User: One arginine stands out on this target, a putative quinol monooxygenase from Sphingobium: the starting antibody holds it with both an aspartate and a tryptophan. Here are the sequences, numbered sequentially along each chain.

Target: MIARHYIIHARQGEEKSVKAGLVELVELARSTPGCRGIDLLHDLDNGCRFFFLETWESVEAHKSAVNPDASALLARLIPLFDGRPEAAYCGKVSTA

Starting antibody Fv: VH: EVQLVQSGAEVKKPGESLKISCKASGYSYAKHFLGWVRQMPGKGLEWMGIIYPYDSFTRYSPSFQGQVTISADKSISTAYLQWSSLKASDTAMYYCARQDLLSFIIDYWGQGTLVTVSS VL: DIQMTQSPSSLSASVGDRVTITCQASQDIKDWLNWYQQKPGKAPKLLIYDATKLMTGVPSRFSGSGSGTDFTLTISSLQPEDIATYYCQQNEFPTPYTFGQGTKVEIK

Folding the sequences together gives this model.
């Protein structure tokens, strides 16, 4: 099991629209084969910043995944972002 | 193999309509936009806009908004660039290109369609 | 719109020469800059993405550097097959993508 982490910045004034769109994206994307769950977090110190945290069976499962409905929503949300999302594949190192 | 195959060269007169095509194959296009780029004779490259073929979501460069129509037919993996009334200044090479949804990188280009508009 | 200014507009060099092409953005674009090669009569080909990352199959004599507003494409040892026009391109979405005006590279 691995994590796919995204950091997403909403354009100023678009925070509510981005939040609502990302909530909908969670619902569409969580059923994608190989996806084990998605957490959407909102930065308490920066109202424009969101964390979209996916858990996948493997890196290969994420790379091969196809979900046209989720991709279509993402395509419509991207113009509301301030730049492109930062992304990483992560393995768990420790839990405290 | 990723392929973007464009329709053939066109010779047109001012005021005529035109629709050129770009057929995509060899990849899952659910992860990509299809975009259009203009190159006027002896000039550089100009991004015109993109379409996500599955739902026809489009976004245009401000310079081309209202000047052209970008459309797609997802059942045959084909995108289109269309003019309702050509001008002599539309004479150019037109490329279709694959663009990643998240990174915005243009990594594959069609062979180009030369459009010549003259009296 | 973000303006991309390339320099020089053209150059002529000998086989084996080190060639440097520069690109300046009108505002900070981080490392979101790509380089394309367009040979005469052909479609553009992506060489370098995200300022420094070489596309698979591109010869190692090509390299990119820079961040922010100032970027450089270097050909460490010019070859005859490198005759082309080279374009930089910013891809900061949602801003419309813009290309530099191009740099034509010729062999003496």
């Amino acid at each position: 099991m691995i994590a796919r982490h995204y950091i997403i910045h909403a354009r100023q004034g678009e925070e509510k629209s981005v939040k609502a769109g990302l909530v909908e994206l969670v619902e569409l994307a969580r059923s994608t084969p190989g996806c084990r769950g998605i957490d959407l977090l909102h930065d308490l110190d920066n109202g424009c910043r969101f964390f979209f945290l996916e858990t996948w069976e493997s890196v290969e499962a994420h790379k091969s995944a196809v979900n046209p409905d989720a991709s279509a929503l993402l395509a419509r949300l991207i113009p509301l972002f301030d730049g492109r999302p930062e992304a990483a594949y992560c393995g768990k190192v420790s839990t405290a | 193999e990723v392929q973007l195959v464009q329709s053939g060269a066109e010779v047109k007169k001012p005021g005529e309509s035109l629709k050129i095509s770009c057929k995509a194959s060899g990849y899952s296009y659910a992860k990509h936009f299809l975009g259009w780029v203009r190159q006027m004779p002896g000039k550089g490259l100009e991004w015109m806009g993109i379409i996500y073929p599955y739902d026809s979501f489009t976004r245009y460069s401000p310079s081309f908004q209202g000047q052209v129509t970008i459309s797609a037919d997802k059942s045959i993996s084909t995108a289109y660039l269309q003019w309702s009334s050509l001008k002599a200044s539309d004479t150019a090479m037109y490329y279709c290109a694959r663009q990643d949804l998240l990174s915005f990188i243009i990594d594959y280009w069609g062979q180009g369609t030369l459009v010549t508009v003259s009296s | 719109d973000i303006q991309m200014t390339q320099s020089p507009s053209s150059l002529s060099a000998s086989v084996g020469d080190r060639v440097t092409i520069t690109c300046q953005a009108s505002q900070d674009i981080k490392d979101w800059l790509n380089w394309y090669q367009q040979k005469p009569g052909k479609a553009p080909k992506l060489l370098i993405y995200d300022a420094t990352k070489l596309m698979t199959g591109v010869p190692s004599r090509f390299s990119g550097s820079g961040s922010g507003t100032d970027f450089t494409l270097t050909i460490s040892s010019l070859q005859p097959e490198d005759i082309a026009t080279y374009y930089c391109q910013q891809n900061e979405f949602p801003t419309p993508y813009t290309f530099g005006q191009g740099t034509k590279v010729e062999i003496k």

Which residues are those, and what surrounds them?

Expert: The arginine is target Arg84. L:Asp50 forms a salt bridge with it, and L:Trp32 lies against it. Nearby, the heavy chain covers a helical surface containing Pro68, Ser71, Ala72, Ala75 and Arg76, where H:Asp55 pairs with Arg76. Residues prefixed H: or L: are the antibody's; the rest are the target's. Every structure and binding effect discussed here is computed, and none has been measured.

User: Start with CDR-H3. What does H:L102I/H:F104Q do?

Expert: It is predicted to bind about as well as the start, so the start remains the best design so far. H:Leu102 touches Tyr6, Leu74 and Pro85; isoleucine keeps the last two. H:Phe104 lies against Ile78 and Arg84, whereas glutamine only grazes Ile78. The contacts don't show why these losses cost so little.

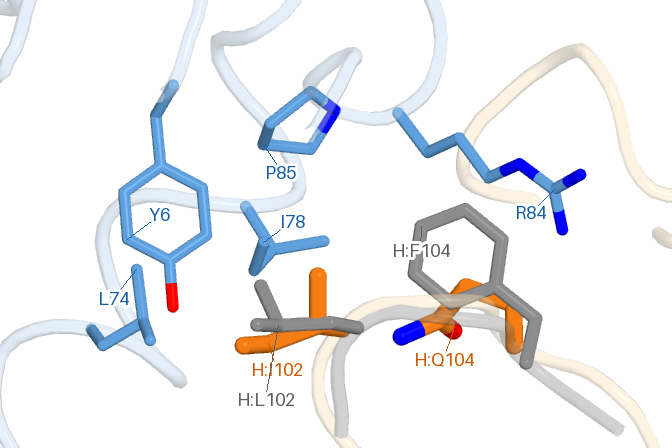
H:L102I/H:F104Q near target Tyr6, Leu74, Ile78, Arg84 and Pro85, with old side chains gray, new ones orange and target residues blue. Here and below, any dashes link polar atoms that lie close in one sampled model; the description keeps to bonds found in a majority of the models.

User: Next, H:F33W in CDR-H1 with H:S103T in CDR-H3?

Expert: This design is a better predicted binder and becomes the best design so far. H:Trp33 stays against Ala75, as phenylalanine did. At 103, serine's backbone hydrogen bond to Arg84 gives way to contact from threonine. H:Phe57 also reaches Pro79, and L:Phe93 reaches Arg84. Tryptophan's larger aromatic surface may help, but the two swaps can't be separated.

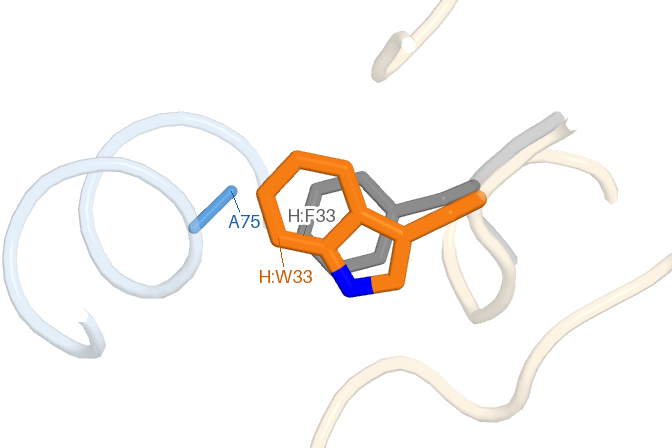
H:F33W beside target Ala75.

User: From there, what about H:S28I in CDR-H1 and L:P94Q in CDR-L3?

Expert: No real change in affinity is expected, and neither swap is carried forward. H:Ser28 only brushes Val66, while isoleucine makes fuller contact. L:Pro94 rests on Arg11; glutamine does too, and its side chain adds a hydrogen bond to the backbone of Pro79. Why these extra contacts bring no gain is unclear.

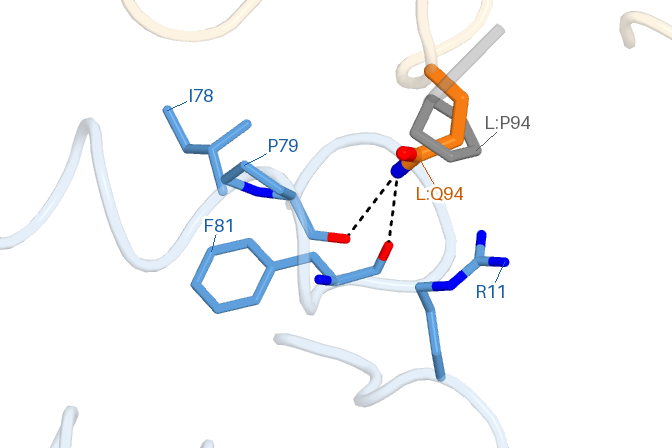
L:P94Q near target Arg11, Ile78, Pro79 and Phe81.

User: Asp69 is close to CDR-H2. What happens with H:Y54R, paired with H:L102F in CDR-H3?

Expert: The pair is expected to reduce affinity, so the best design so far stands. H:Tyr54 sits on Pro68; arginine stays there and gains a salt bridge with Asp69. H:Phe102 keeps leucine's contacts with Leu74, Ile78 and Pro85 and adds Tyr6. On contacts alone this looks like an improvement, so they don't explain the result.

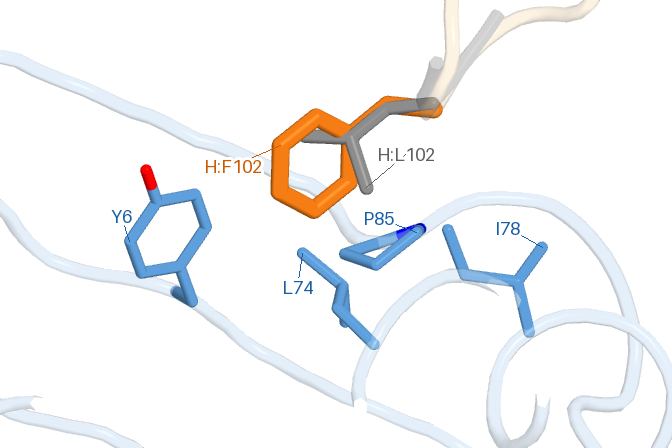
H:L102F near target Tyr6, Leu74, Ile78 and Pro85.

User: Now H:A30V in CDR-H1 and H:Y52H in CDR-H2?

Expert: Affinity is expected to rise, and both swaps enter the best design so far. H:Ala30 touches Pro68 and makes a backbone hydrogen bond to Ser71; valine trades that bond for side-chain contact with both residues. H:His52 keeps tyrosine's contacts with Ser71, Ala72 and Ala75. Valine's extra nonpolar surface may contribute, though histidine's share is unknown.

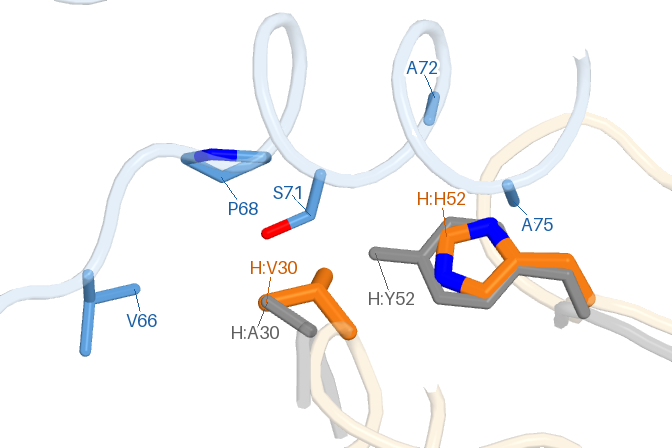
H:A30V/H:Y52H near target Val66, Pro68, Ser71, Ala72 and Ala75.

User: And two swaps in CDR-H2, H:Y54W/H:F57S?

Expert: That makes a poorer predicted binder, and it is set aside. H:Tyr54 contacts Pro68, Asp69 and Ala72 and hydrogen-bonds to Asp69; tryptophan keeps the bond and most of the contact. H:Phe57 covers Ala75, Arg76 and Pro79, but serine just grazes Arg76. Serine is probably too small and polar to replace that aromatic surface.

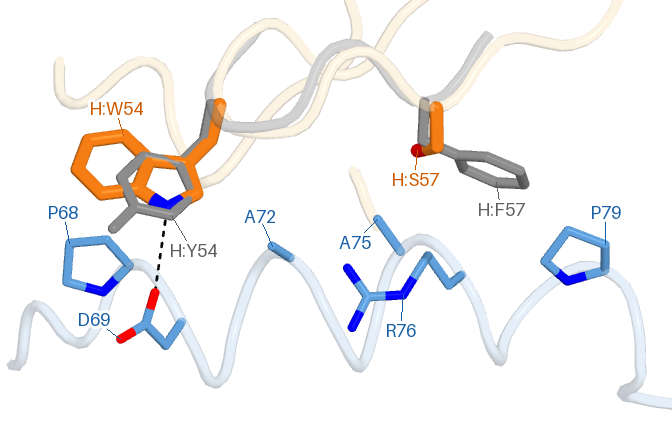
H:Y54W/H:F57S near target Pro68, Asp69, Ala72, Ala75, Arg76 and Pro79.

User: Would a greasy residue do at 57? Take H:F57L with H:V30K.

Expert: A large loss of affinity is predicted, so the best design so far is unchanged. H:Leu57 still meets Ala75 and Arg76 but loses Pro79. H:Lys30 stays on Pro68 and loses Ser71. Leucine lacks phenylalanine's flat aromatic ring, which may matter here, but these modest contact losses don't account for so large a drop.

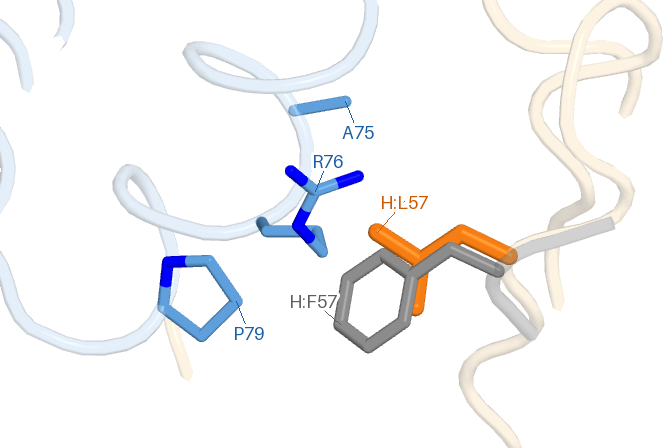
H:F57L near target Ala75, Arg76 and Pro79.

User: What of leucine elsewhere, with H:Y54L in CDR-H2 and H:F104L in CDR-H3?

Expert: This design is predicted to match the best design so far without displacing it. H:Leu54 keeps Pro68 but gives up Ala72 and both the contact and the hydrogen bond to Asp69. H:Phe104 lies on Ile78, which leucine merely skims. Several contacts vanish without a predicted penalty, and the model gives no clear reason.

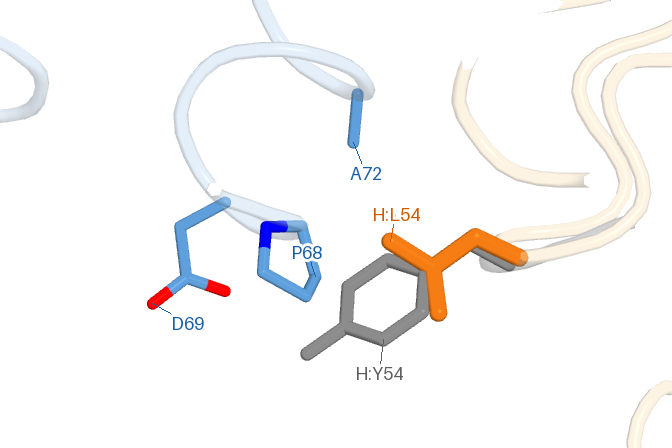
H:Y54L near target Pro68, Asp69 and Ala72.

User: Now larger aromatics: H:V30F in CDR-H1 and L:F93W in CDR-L3?

Expert: Together they are expected to reduce affinity, and neither is kept. H:Phe30 holds Pro68 but loses valine's contact with Ser71. L:Phe93 touches Ile78 and Gly83; tryptophan stays on Ile78 and exchanges Gly83 for Pro79. The added bulk may fit poorly at one or both positions.

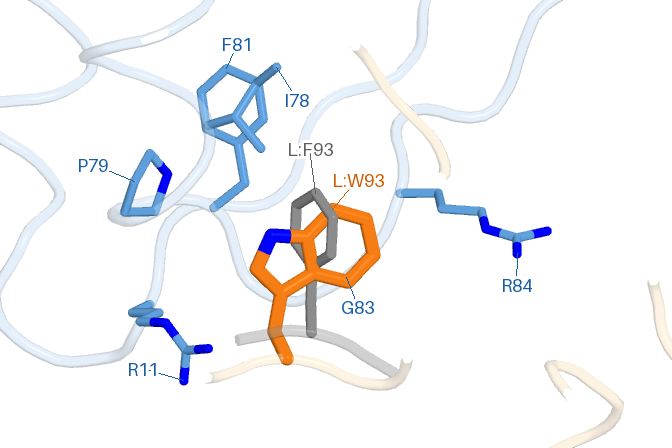
L:F93W near target Arg11, Ile78, Pro79, Phe81, Gly83 and Arg84.

User: H:Asp55 faces Arg76 from CDR-H2. What if its charge is reversed, as H:D55R/H:F57W?

Expert: Affinity is predicted to fall sharply, leaving the best design so far in place. H:Arg55 still touches Ala72, but the salt bridge with Arg76 is gone. H:Trp57 keeps Ala75 and Arg76 and loses Pro79, while H:His52 loses Ser71. Placing positive charge near Arg76 is a likely part of the problem, although tryptophan may add to it.

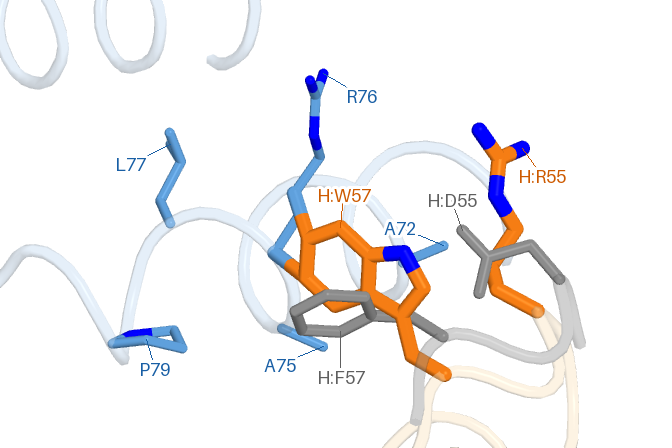
H:D55R/H:F57W near target Ala72, Ala75, Arg76, Leu77 and Pro79.

User: Try H:Y54W again, now with H:L101F in CDR-H3?

Expert: It's a poorer predicted binder, so it goes no further. This time H:Trp54 keeps only Pro68, losing Ala72 and the hydrogen bond to Asp69. H:Phe101 retains leucine's contacts with Ser71, Leu74 and Ala75 and adds Ile78. Meanwhile H:Val30 loses Ser71 and H:Leu102 loses Leu74. The larger rings may disturb their neighbors.

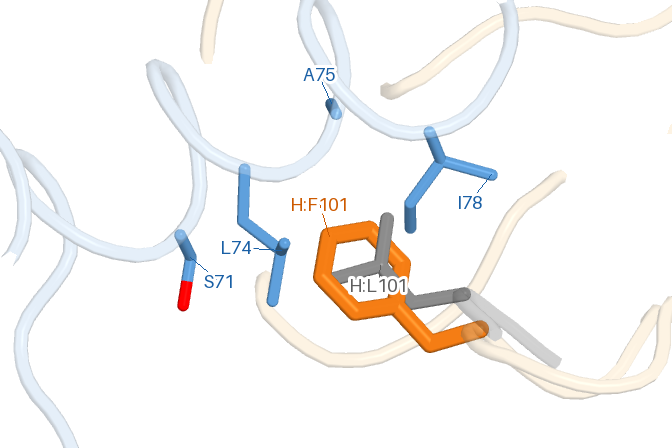
H:L101F near target Ser71, Leu74, Ala75 and Ile78.

User: How about H:T103A in CDR-H3 with L:P94R in CDR-L3?

Expert: The combination is expected to reduce affinity, and the best design so far holds. H:Ala103 still touches Arg84 and adds a backbone hydrogen bond to it. L:Pro94 only skims Arg11, whereas arginine lies against Arg11 and Asp82 and forms a salt bridge with Asp82. Crowding a second positive charge against Arg11 may offset that bridge.

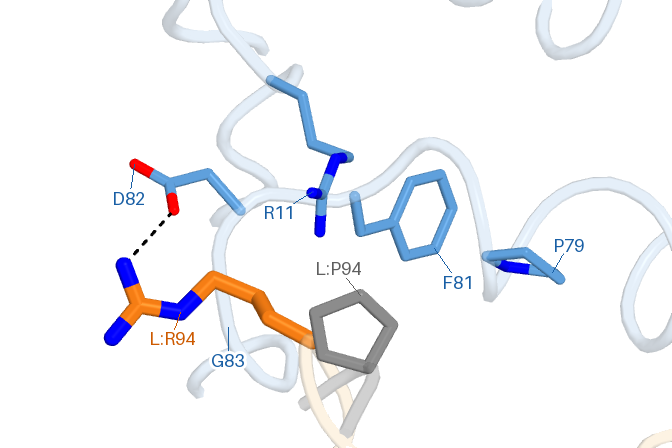
L:P94R near target Arg11, Pro79, Phe81, Asp82 and Gly83.

User: A gentler change at 55, then: H:D55N/H:L101F/H:L102F?

Expert: This too is a poorer predicted binder, and none of its swaps is adopted. H:Asn55 keeps Ala72 and hydrogen-bonds to its backbone, but loses the salt bridge with Arg76. H:Phe101 adds Ile78 to leucine's contacts, and H:Phe102 matches leucine's. Losing aspartate's negative charge probably hurts, though three swaps share the result.

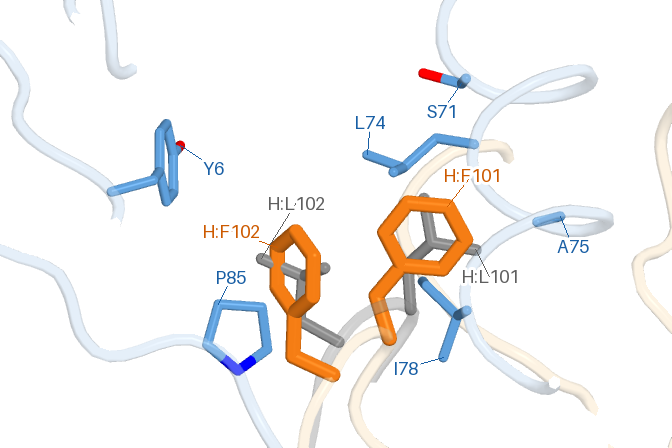
H:L101F/H:L102F near target Tyr6, Ser71, Leu74, Ala75, Ile78 and Pro85.

User: What about H:S28N and H:V30P in CDR-H1, plus H:T103V in CDR-H3?

Expert: Lower affinity is predicted, so the best design so far remains as it was. H:Asn28 makes only glancing contacts from Lys63 to Val66. H:Pro30 holds Pro68 but loses Ser71. H:Val103 replaces threonine's contact with Arg84 by a backbone hydrogen bond. The lost Ser71 contact may matter, but no single swap can be blamed.

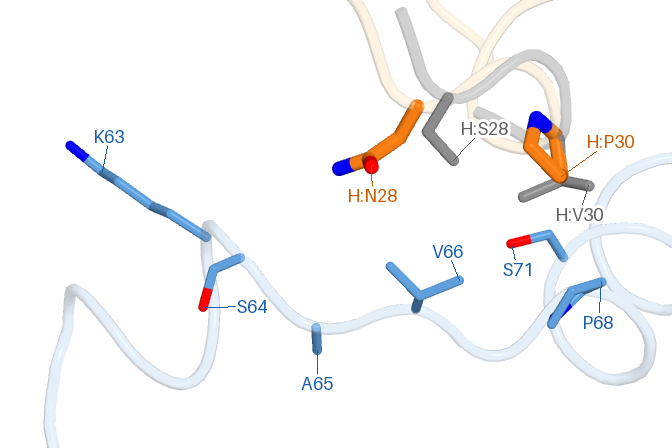
H:S28N/H:V30P near target Lys63, Ser64, Ala65, Val66, Pro68 and Ser71.

User: And H:D55Y in CDR-H2 with H:L101I in CDR-H3?

Expert: A far poorer predicted binder results, and it is dropped. The model doesn't place this complex reliably, so the new contacts can't be read. What is certain is that tyrosine lacks the negative charge aspartate offers Arg76, a plausible contributor. The effect of isoleucine can't be told apart.

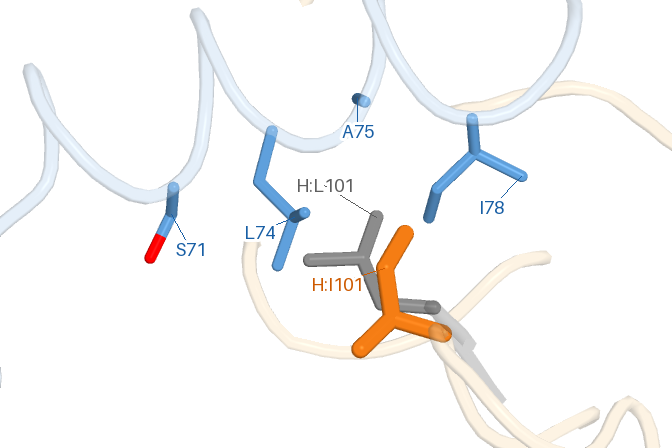
H:L101I near target Ser71, Leu74, Ala75 and Ile78.

User: Next, polar swaps in both CDR3 loops: H:F104E/L:E92T/L:P94T?

Expert: This design is expected to enhance affinity, and all three swaps join the best design so far. H:Glu104 only skims Ile78, where phenylalanine rested. L:Thr92 grazes Gly83; glutamate had no steady contact. L:Thr94 hydrogen-bonds to Arg11, as does the backbone of L:Phe93, which also gains Pro85. Neutral, polar threonine may suit Arg11, but the swaps' shares are unknown.

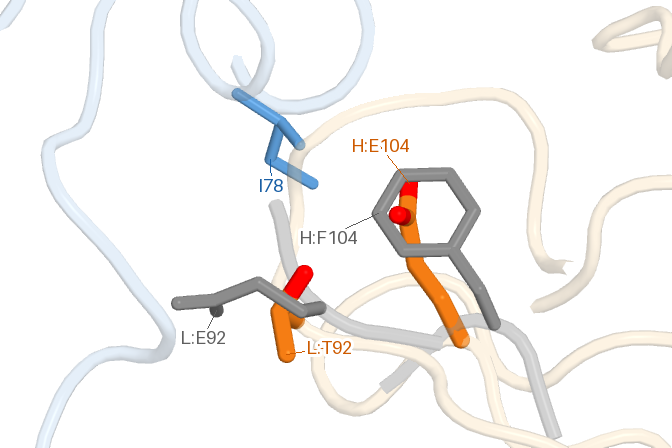
H:F104E/L:E92T near target Ile78.

User: Can tyrosine serve at two other positions, H:K31Y in CDR-H1 and L:W32Y in CDR-L1?

Expert: Reduced affinity is expected, and both original residues stay. The side chain of H:Lys31 hydrogen-bonds to the backbone of Lys63 and Ala65; tyrosine bonds to that of Ala65 and Asn67 and touches more residues. L:Trp32 covers Gly83 and Arg84, and tyrosine keeps only Arg84. Tyrosine's smaller aromatic surface may explain part of the loss.

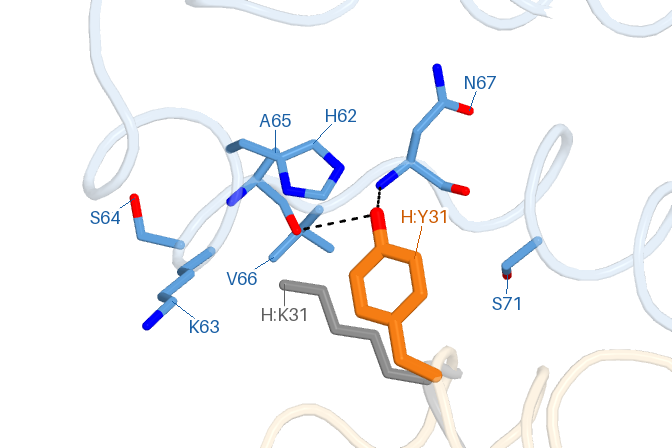
H:K31Y near target His62, Lys63, Ser64, Ala65, Val66, Asn67 and Ser71.

User: And H:R59H in CDR-H2 with L:T92P in CDR-L3?

Expert: They give a poorer predicted binder, so neither is carried forward. H:Arg59 lies against Pro79, while histidine finds no steady contact. L:Pro92 gains Arg84, but neighboring L:Phe93 loses its backbone hydrogen bond to Arg11 and its contacts with Gly83 and Arg84. The shorter histidine may simply not reach Pro79.

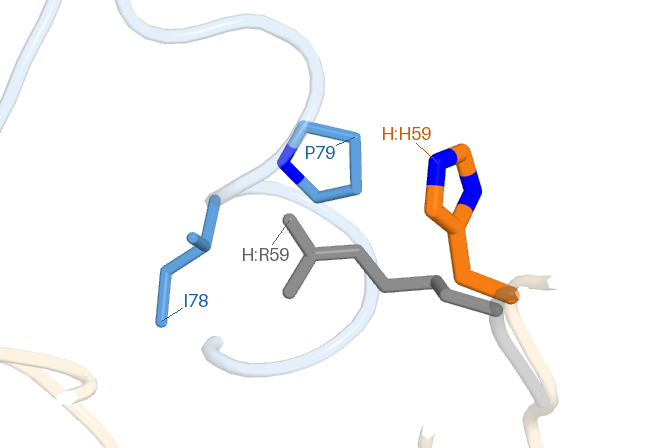
H:R59H near target Ile78 and Pro79.

User: Which design is best overall, then?

Expert: It is the one carrying H:F33W/H:S103T, H:A30V/H:Y52H and H:F104E/L:E92T/L:P94T, and it is a far better predicted binder than the start.

Best design: VH: EVQLVQSGAEVKKPGESLKISCKASGYSYVKHWLGWVRQMPGKGLEWMGIIHPYDSFTRYSPSFQGQVTISADKSISTAYLQWSSLKASDTAMYYCARQDLLTEIIDYWGQGTLVTVSS VL: DIQMTQSPSSLSASVGDRVTITCQASQDIKDWLNWYQQKPGKAPKLLIYDATKLMTGVPSRFSGSGSGTDFTLTISSLQPEDIATYYCQQNTFTTPYTFGQGTKVEIK

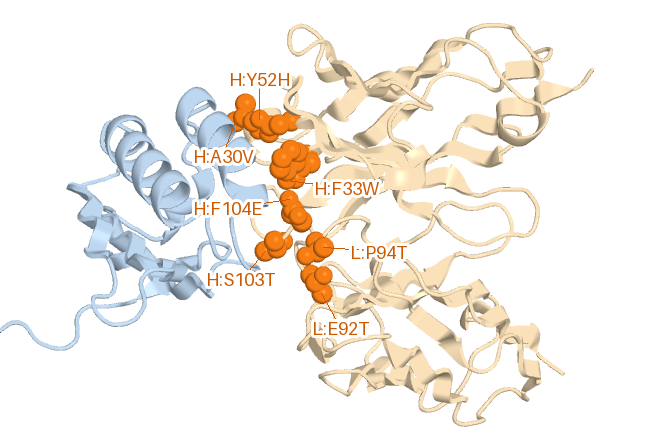
The whole complex, with the target pale blue, the antibody pale orange and the side chains that differ from the start shown as orange spheres.

User: So what does this target want from a binder?

Expert: The predictions favor a negative charge facing Arg76: every design replacing H:Asp55 fares worse, always alongside other swaps. L:Asp50 offers the same chemistry to Arg84, but is never varied. Next to Arg76, position 57 favors phenylalanine; serine, leucine and tryptophan all appear in poorer designs.

Against Pro68 and Ser71, compact, nonpolar H:Val30 looks best, since lysine, phenylalanine and proline each lose Ser71 in weaker designs. H:Trp33 and H:His52 arrive in improved pairs, so their own shares are uncertain. H:Tyr54 is worth keeping, although leucine is tolerated in one pairing.

In CDR-H3, leucine is the safer choice at 101 and 102; phenylalanine there accompanies losses, while isoleucine at 102 is tolerated. Position 104 is permissive. Near Arg11, a neutral residue at L:94 is favored over arginine, and L:Phe93 over tryptophan. H:Lys31, L:Trp32 and H:Arg59 also merit keeping, on thinner evidence.

Above all, avoid putting positive charge beside the target's arginines, trimming the aromatic at 57, or assuming that more contacts mean tighter predicted binding.